# Shaping a nanobody against serine dehydrogenase proteinase

The surface this nanobody covers on serine dehydrogenase proteinase is made mostly of loops and strands, with a few helix residues. It mixes acidic and basic side chains with a tyrosine, other polar groups and accessible backbone.

Target sequence: MKPVVLVHGFLTAKRLENIWREIKRYRDLDQIAGSPDTEIGLVIASEGGRAKKTIELIEKIKRDNIYLTAKIYQAESAAALLALAATEREIVQHGVFSIHLGAVTIESCDLAGRGKIPRARLSELKTVRQTAFDLLKLSGFPERGPFMDSLIARNRLALNPEECLELGLVQRII

Starting nanobody sequence: QVQLVESGGGLVQAEGSLRLSCLVSGDIFSRNTAGWYRQAPGKQREFVARIAHNGQTNYADSVRGRFTISKDNSKKTLYLQMGSLQPEDTAVYYCRLKARRDYWGQGTQVTVSS

Co-folded model of the target and the binder:
């Protein structure tokens, strides 16, 4: 039996904590059985949410070497990062995948005073970007070429299922 | 047509080593998770090890530290290096490729004598 954890809607801190609790619950059952054979599945239909909290969840998954699969209906922004953190990914026909690197909007008064963009926000954006690049590299996404160039230039990249397969972001279209 | 063919099984003395191979026909090998399972007489088939497309591995507790799973995508071959073998490791070993459906090999017998 393959347990499923739903990742849907806006990813609030509470929803992300519930997702982790469900993943950990199934992981704990595997440990009792003495075998990590359980294939925990994420079903993702989400526009994203709290980037920092999503990265914290990703770090826990990586720390515990959890084997996850993801079935993607919609994975945008923070949800795309979570999908990339799964060990394997499949996307439905007409599914949506969109990578967001984040951006800083510089206002005219910021040029004069430098107080409009808090240091903590700049650090968070840098962490989001680094996490995205690390996950893309692990997926086999080309480190050079027109898709990477476009992502860097526009801070986002929307991909159809065939492009996801070609670029290594998913292993199957279903 | 996807086929999985195991080889490398046989009789070995306790504390010995053996290397199993699984040749996969088809172009879906590199992007899918592959693994090894085993079945001793009168027991259910049990998980031994898996390796995902990104190199992530998982092992059953009973083999951790003694067995190593690996693969060679260019040769479409999955490996299981088995060390410190014990009579309890005696089983038929099966390779598995997880795709839209599961593909299984025919199995190869490993017998560990004391």
């Amino acid at each position: 039996m393959k347990p499923v954890v739903l990742v849907h809607g806006f990813l609030t801190a509470k929803r992300l904590e519930n997702i982790w609790r469900e993943i950990k619950r199934y992981r704990d059952l595997d440990q009792i059985a003495g075998s990590p054979d359980t294939e925990i599945g994420l079903v993702i239909a989400s526009e994203g949410g709290r980037a920092k909290k999503t990265i914290e969840l990703i770090e826990k998954i990586k720390r515990d070497n959890i084997y996850l699969t993801a079935k993607i209906y919609q994975a945008e922004s923070a949800a795309a990062l979570l999908a990339l953190a799964a060990t394997e990914r499949e996307i439905v026909q007409h599914g949506v995948f969109s990578i967001h690197l984040g951006a800083v909007t510089i206002e005219s008064c910021d040029l004069a005073g430098r107080g409009k963009i808090p240091r903590a926000r700049l650090s968070e954006l840098k962490t989001v970007r680094q996490t995205a690049f690390d996950l893309l590299k692990l997926s086999g996404f080309p480190e050079r070429g027109p898709f990477m160039d476009s992502l860097i230039a526009r801070n986002r990249l929307a991909l159809n299922p065939e492009e996801c397969l070609e670029l290594g972001l998913v292993q199957r279209i279903i | 047509q996807v086929q999985l063919v195991e080889s490398g099984g046989g009789l070995v003395q306790a504390e010995g080593s053996l290397r199993l191979s699984c040749l996969v026909s088809g172009d879906i090998f590199s992007r899918n998770t592959a693994g090894w399972y085993r079945q001793a007489p009168g027991k259910q088939r049990e998980f031994v090890a898996r390796i995902a497309h990104n190199g992530q591995t998982n092992y059953a507790d009973s083999v951790r530290g003694r067995f190593t799973i690996s693969k060679d995508n260019s040769k479409k071959t999955l490996y299981l290096q088995m060390g410190s073998l014990q009579p309890e490791d005696t089983a038929v070993y099966y390779c598995r490729l997880k795709a839209r459906r599961d593909y299984w090999g025919q199995g190869t017998q490993v017998t560990v004598s004391s």

Residues are numbered sequentially along each chain, not by an antibody scheme. The binder starts with all three of its binding loops (CDRs) engaged. CDR1 hydrogen-bonds to target Tyr67, Glu88 and Arg172; CDR2 reaches target Asp37, Asn65 through Tyr67, Thr87 and Gln171; and CDR3 forms salt bridges with target Glu39 and Glu88. The binder's framework also meets target Pro36 and Asp37.

All structures here are computed, and the binding effects are predicted from them rather than measured. Each step is compared with the baseline, meaning the best design so far, and substitutions are always in the binder.

## Step 1: Positions 56 and 57

If we put tryptophan in place of Gln56 and histidine in place of Thr57, do we lose affinity?

Prediction: No, we are expected to gain it. In CDR2, Gln56 hydrogen-bonds to target Asn65, Thr87 and the Ile66 backbone. Tryptophan keeps only the Asn65 bond but lies against all three residues and target Tyr67, while His57 preserves a backbone bond to Asn65. The broader packing may outweigh contacts lost by binder Thr33 and His53, though this step cannot separate the substitutions. Both enter the baseline.

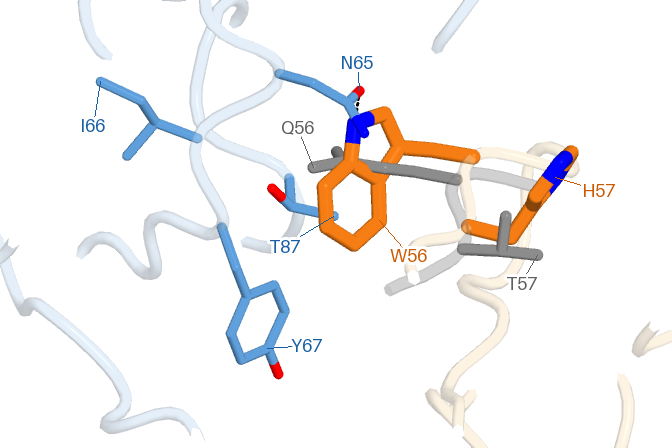
Tryptophan and histidine in place of Gln56 and Thr57 near target Asn65, Ile66, Tyr67 and Thr87, with old side chains gray, new ones orange and target residues blue. Throughout, dashed lines are the polar contacts of just the one model drawn; the discussion ignores those that don't recur across predictions.

## Step 2: Position 31

Is leucine in place of Arg31 something we'd regret ordering?

Prediction: Probably; modelled binding gets worse. Arg31 in CDR1 rests against target Leu165 and Gln171, whereas leucine only grazes Gln171. A purely hydrophobic side chain may be less suited to this spot than a polar one. Arg31 stays.

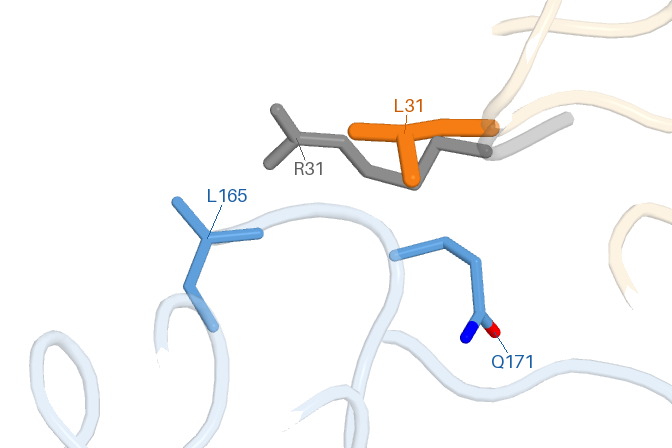
Leucine in place of Arg31, with target Leu165 and Gln171.

## Step 3: Position 98

With arginine in place of Lys98, does the binder hold the target any differently?

Prediction: Not really; the computed hold is about the same. Either CDR3 side chain forms salt bridges with target Glu39 and Glu88, and each sits near a like charge, target Arg172 for lysine and Lys2 for arginine. The shared positive charge seems to matter more than shape. The baseline keeps Lys98.

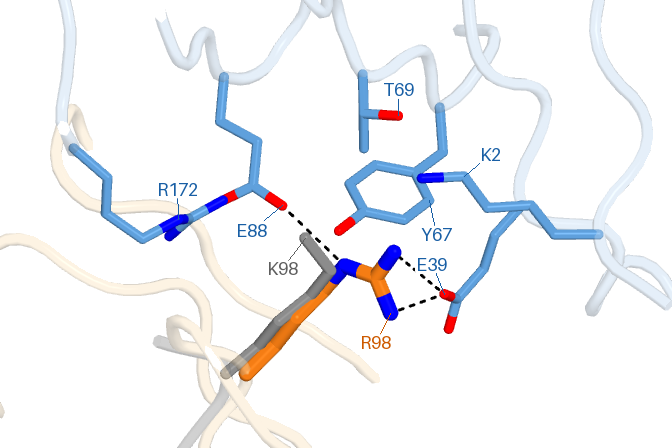
Arginine in place of Lys98, with target Lys2, Glu39, Glu88 and Arg172.

## Step 4: Positions 56 and 100

Do we lose affinity with arginine in place of Trp56 and lysine in place of Arg100?

Prediction: Yes, predicted affinity falls sharply, and the binder cannot be placed reliably. In the baseline, Trp56 covers target Asn65 through Tyr67 and Thr87, while Arg100 in CDR3 only brushes target Arg172 through Ile174. Losing the ring is the likelier cause, though it is not isolated here. Neither substitution is kept.

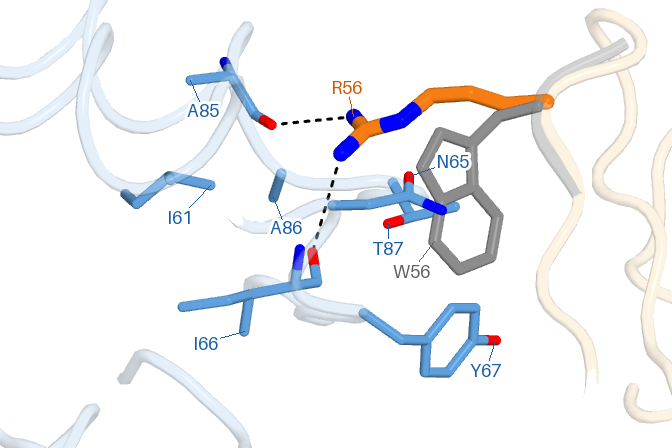
Arginine in place of Trp56, with target Asn65, Ile66, Tyr67 and Thr87.

## Step 5: Positions 53 and 54

Would we regret ordering tyrosines in place of both His53 and Asn54?

Prediction: Probably; modelled binding gets far worse. In the baseline's CDR2, His53 hydrogen-bonds to target Gln171 and Asn54 lightly touches target Leu138. Two neighbouring tyrosines might crowd this region, but no dependable bound structure emerges to show it. The baseline stands.

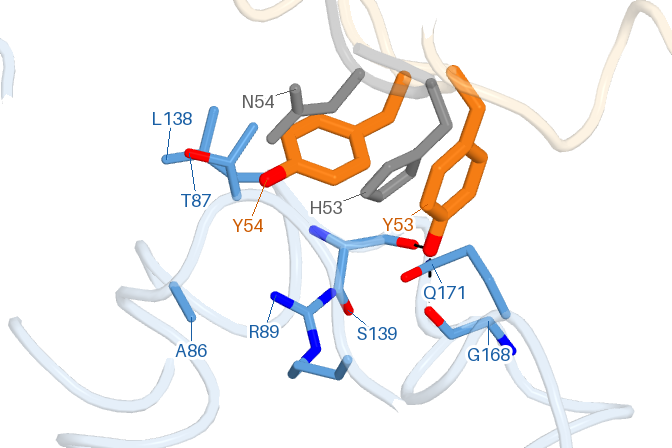
Tyrosines in place of His53 and Asn54, with target Arg89, Leu138, Ser139 and Gln171.

## Step 6: Positions 33 and 100

Does the hold change with serine in place of Thr33 and tyrosine in place of Arg100?

Prediction: Yes, the binder is expected to lose much of its hold, and its placement becomes uncertain. Thr33 in CDR1 hydrogen-bonds to target Glu88. Serine retains the hydroxyl but lacks the methyl group, while tyrosine brings a rigid ring near the target's C-terminus. Either could be responsible, and both are dropped.

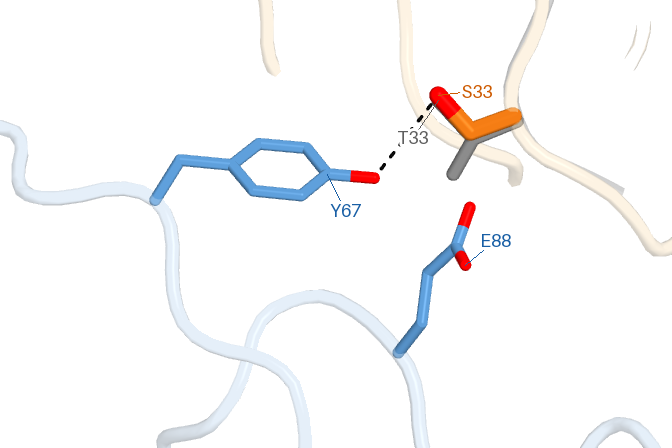
Serine in place of Thr33, with target Tyr67 and Glu88.

## Step 7: Positions 32 and 96

If we put lysine in place of Asn32 and tyrosine in place of Arg96, do we lose affinity?

Prediction: Yes, computed affinity drops steeply, with no trustworthy bound arrangement. Asn32 hydrogen-bonds to target Arg172, which lysine might repel. Arg96 forms a salt bridge with target Glu39, which neutral tyrosine cannot reproduce. Both are plausible costs, and the baseline is unchanged.

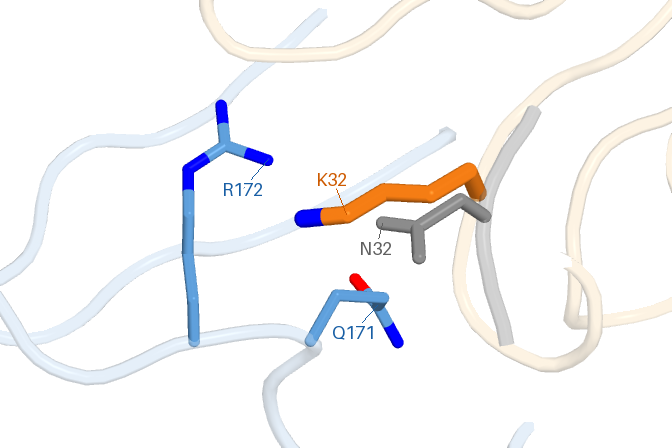
Lysine in place of Asn32, with target Gln171 and Arg172.

## Step 8: Position 56

Is lysine in place of Trp56 an order we'd regret?

Prediction: Probably; predicted binding is far worse. Lysine hydrogen-bonds to target Thr87 and the Ile66 backbone, but gives up the packing along target Asn65 through Tyr67. Binder positions 56 and 57 both lose their bonds to Asn65, although binder Thr33 regains one to Tyr67. New hydrogen bonds apparently cannot make up for a broad aromatic face. Trp56 stays.

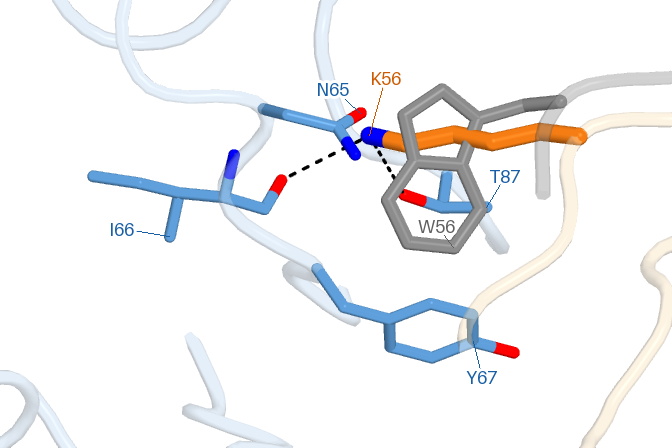
Lysine in place of Trp56, with target Asn65, Ile66, Tyr67 and Thr87.

## Step 9: Position 53

With only tyrosine in place of His53, does the binder hold on any differently?

Prediction: Yes, it is predicted to hold on better. Histidine hydrogen-bonds to and leans on target Gln171. Tyrosine still leans there, adds packing against target Ser139, and trades the old bond for bonds to target Arg89 and the Ser139 backbone. Its longer reach and terminal hydroxyl probably explain the gain, and the result points to Tyr54, alone or beside Tyr53, as the trouble in step 5. Tyr53 joins the baseline.

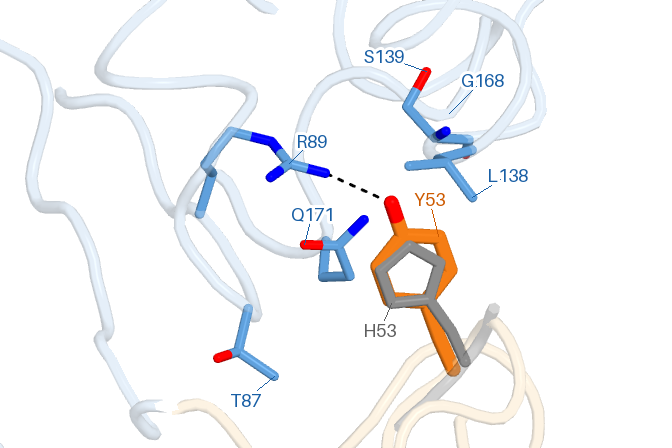
Tyrosine in place of His53, with target Arg89, Ser139 and Gln171.

## Step 10: Positions 31 and 53

Do we lose affinity with asparagine in place of Arg31 and leucine in place of Tyr53?

Prediction: Yes, modelled affinity falls a long way. The binder shifts, and Leu53 contacts target Thr87, Glu88 and Gln171 without tyrosine's bonds to Arg89 and Ser139. Asn31 loses arginine's contact with target Leu165. Despite some new packing elsewhere, binder Asn32 and Asn54 also lose hydrogen bonds. Removing tyrosine may be the larger cost, but the effects are entangled. Neither substitution is kept.

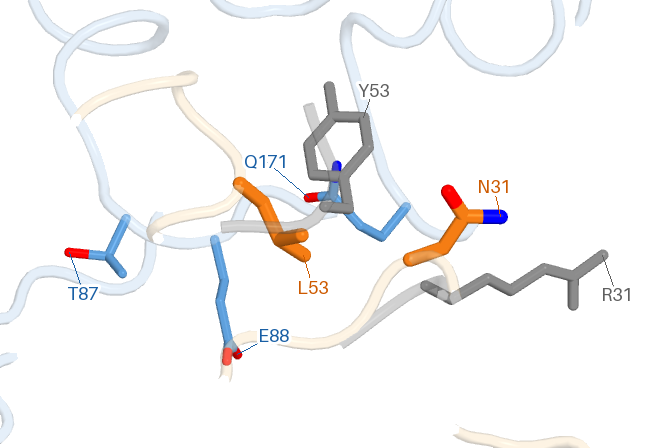
Leucine in place of Tyr53 and asparagine in place of Arg31, with target Thr87, Glu88 and Gln171 and the old binder laid onto the new pose.

## Step 11: Position 96

Would we regret ordering proline in place of Arg96?

Prediction: Probably; computed binding is far worse, and no reliable complex emerges. Proline cannot make arginine's salt bridge to target Glu39, and it may also distort the backbone at the base of CDR3, so charge need not be the whole explanation. Arg96 stays.

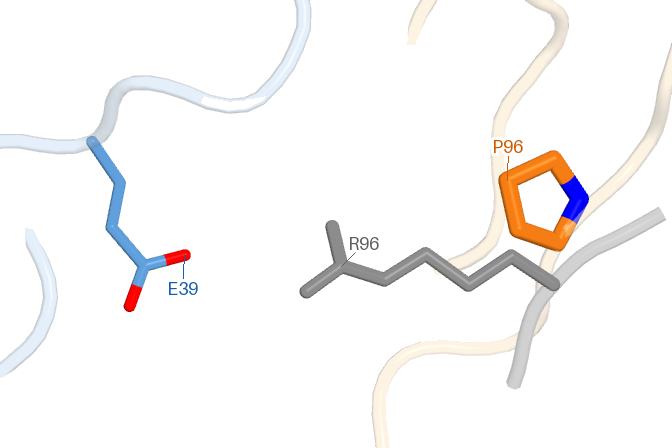
Proline in place of Arg96, with target Glu39.

## Step 12: Position 31

Does glutamine in place of Arg31 change the binder's hold?

Prediction: Not really; the expected hold is much as before. Glutamine gives up the contact with target Leu165 and only skims Gln171, while binder Thr33 settles against target Tyr67. Leucine also loses Leu165 in step 2 yet fares worse, suggesting that polarity matters more than that contact. The baseline keeps Arg31.

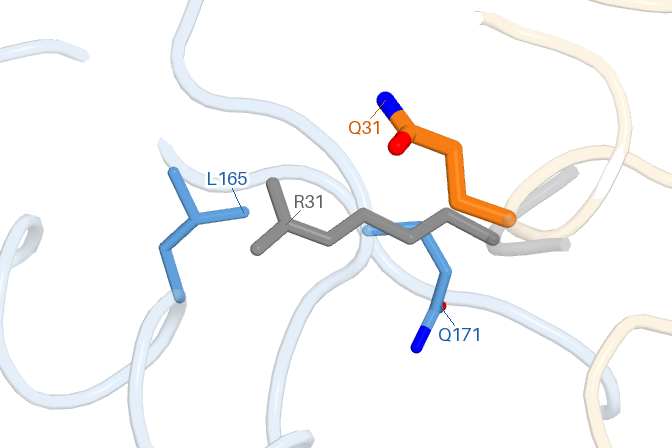
Glutamine in place of Arg31, with target Leu165 and Gln171.

## Step 13: Position 59

If we put glycine in place of Tyr59, do we lose affinity?

Prediction: No, predicted affinity rises. Tyr59 in CDR2 hardly reaches target Pro36, and glycine makes no consistent target contact, so the contacts do not explain the gain. Gly59 is carried forward.

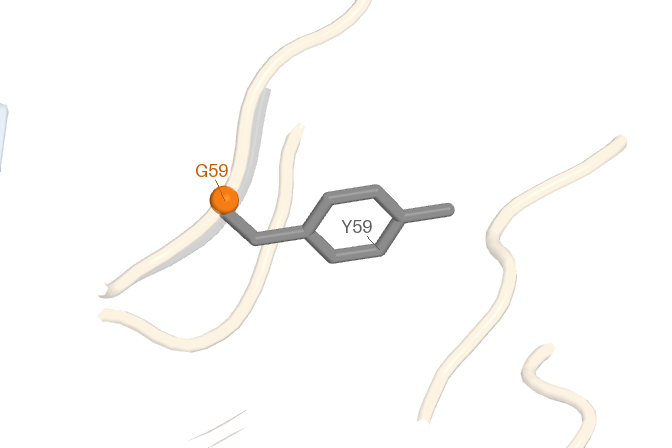
Glycine in place of Tyr59, with no target residue close enough to be drawn.

## Step 14: Positions 56 and 98

Would we regret ordering isoleucine in place of Trp56 together with arginine in place of Lys98?

Prediction: Probably; modelled binding is far worse, and the binder's position is unresolved. Lys98 pairs with target Glu88, a role arginine fills with little effect on an earlier baseline in step 3. Suspicion therefore falls on isoleucine, probably too compact to span target Asn65 through Tyr67 and Thr87 as tryptophan does. Both substitutions are dropped.

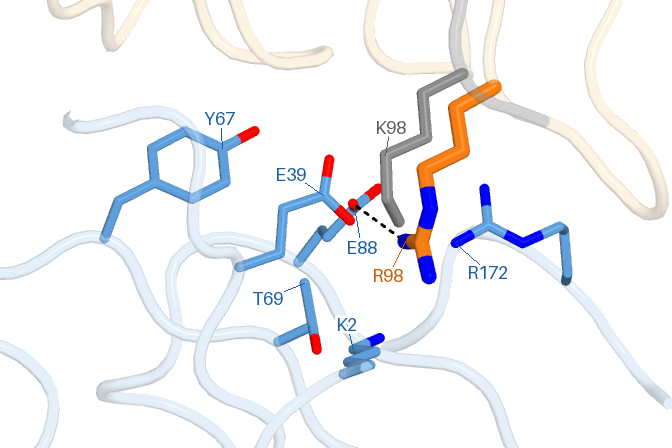
Arginine in place of Lys98, with target Lys2, Glu39, Glu88 and Arg172.

## Step 15: Positions 50 and 54

With glycine in place of Arg50 and serine in place of Asn54, is the hold any different?

Prediction: Yes, the computed hold is much weaker, with no dependable placement. In CDR2, Arg50 lies against target Tyr67, and Asn54 now hydrogen-bonds to the backbone of target Leu138. Glycine removes the packing side chain, and serine may be too short for the bond. Their shares are unknown, and the baseline stands.

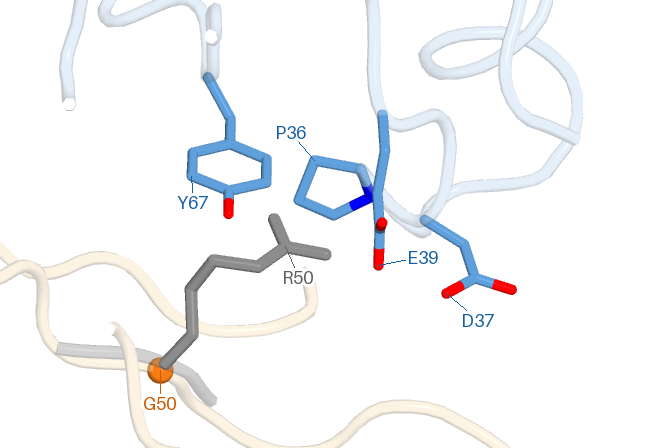
Glycine in place of Arg50, laid onto the earlier design's pose, with target Pro36, Asp37, Glu39 and Tyr67.

## Step 16: Positions 50 and 96

Do we lose affinity with tyrosines in place of both Arg50 and Arg96?

Prediction: Yes, expected affinity falls heavily, and the bound arrangement is uncertain. Arg50 rests on target Tyr67 and Arg96 pairs with target Glu39. Removing two positive charges near acidic target residues is a plausible cause, though neither substitution is tested alone. Both arginines stay.

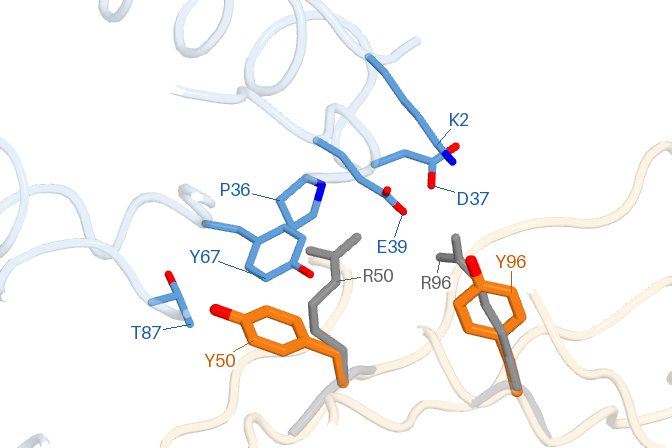
Tyrosines in place of Arg50 and Arg96, laid onto the earlier design's pose, with target Asp37, Glu39 and Tyr67.

## Step 17: Position 33

Is histidine in place of Thr33 something we'd regret ordering?

Prediction: Probably; predicted binding gets far worse, with no convincing fit to the target. Threonine sits against target Tyr67 while hydrogen-bonding to Glu88, and a histidine ring may be too bulky for that space. Thr33 stays.

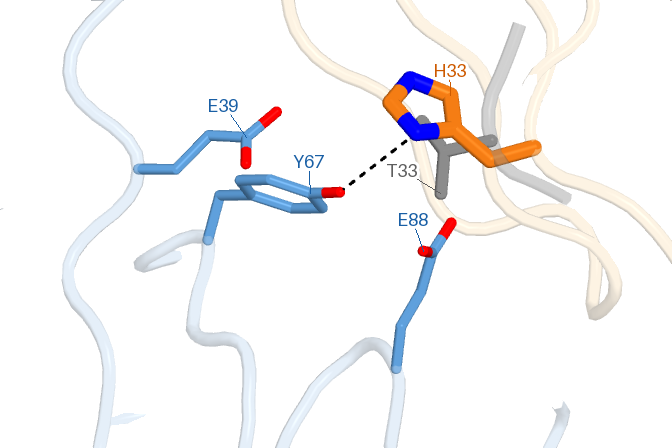
Histidine in place of Thr33, with target Glu39, Tyr67 and Glu88.

## The resulting design

The best design is the baseline reached in step 13, with tyrosine in place of His53, tryptophan in place of Gln56, histidine in place of Thr57 and glycine in place of Tyr59. It is predicted to bind far better than the starting nanobody, and its interface is modelled with confidence.

Final sequence: QVQLVESGGGLVQAEGSLRLSCLVSGDIFSRNTAGWYRQAPGKQREFVARIAYNGWHNGADSVRGRFTISKDNSKKTLYLQMGSLQPEDTAVYYCRLKARRDYWGQGTQVTVSS

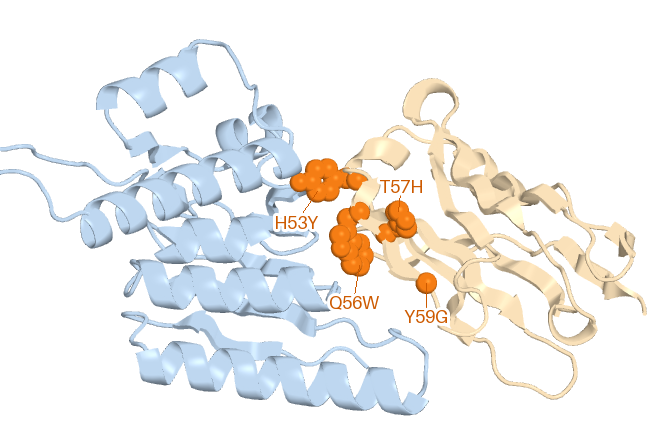
The whole final complex, with the target pale blue, the binder pale orange and side chains that differ from the start as orange spheres.

## What this target wants from a binder

The predictions favor two aromatic side chains in CDR2. Tryptophan at 56 spreads over target Asn65 through Tyr67 and Thr87, and tyrosine at 53 reaches target Arg89 and Ser139. Binder position 57 bonds through its backbone, so histidine's own contribution is unknown. Glycine is favored over tyrosine at 59 for reasons the contacts do not reveal.

They also favor keeping positive charge opposite target Glu39 and Glu88, with arginine at binder position 96 and lysine or arginine at 98. Compact Thr33 suits the space by target Tyr67 and Glu88, and position 31 accepts a long polar side chain. Binder Asn32, Arg50, Asn54 and Arg100 make contacts that look worth preserving, though each is changed only alongside another substitution.

The predictions argue against replacing Trp56 with a basic or smaller aliphatic side chain, removing Arg96, or putting histidine at 33, leucine at 31 or a second tyrosine at 54. These warnings are firmest where a substitution is tested alone: Lys56, Pro96 and His33 each carry a large predicted cost, and Leu31 a smaller but clear one.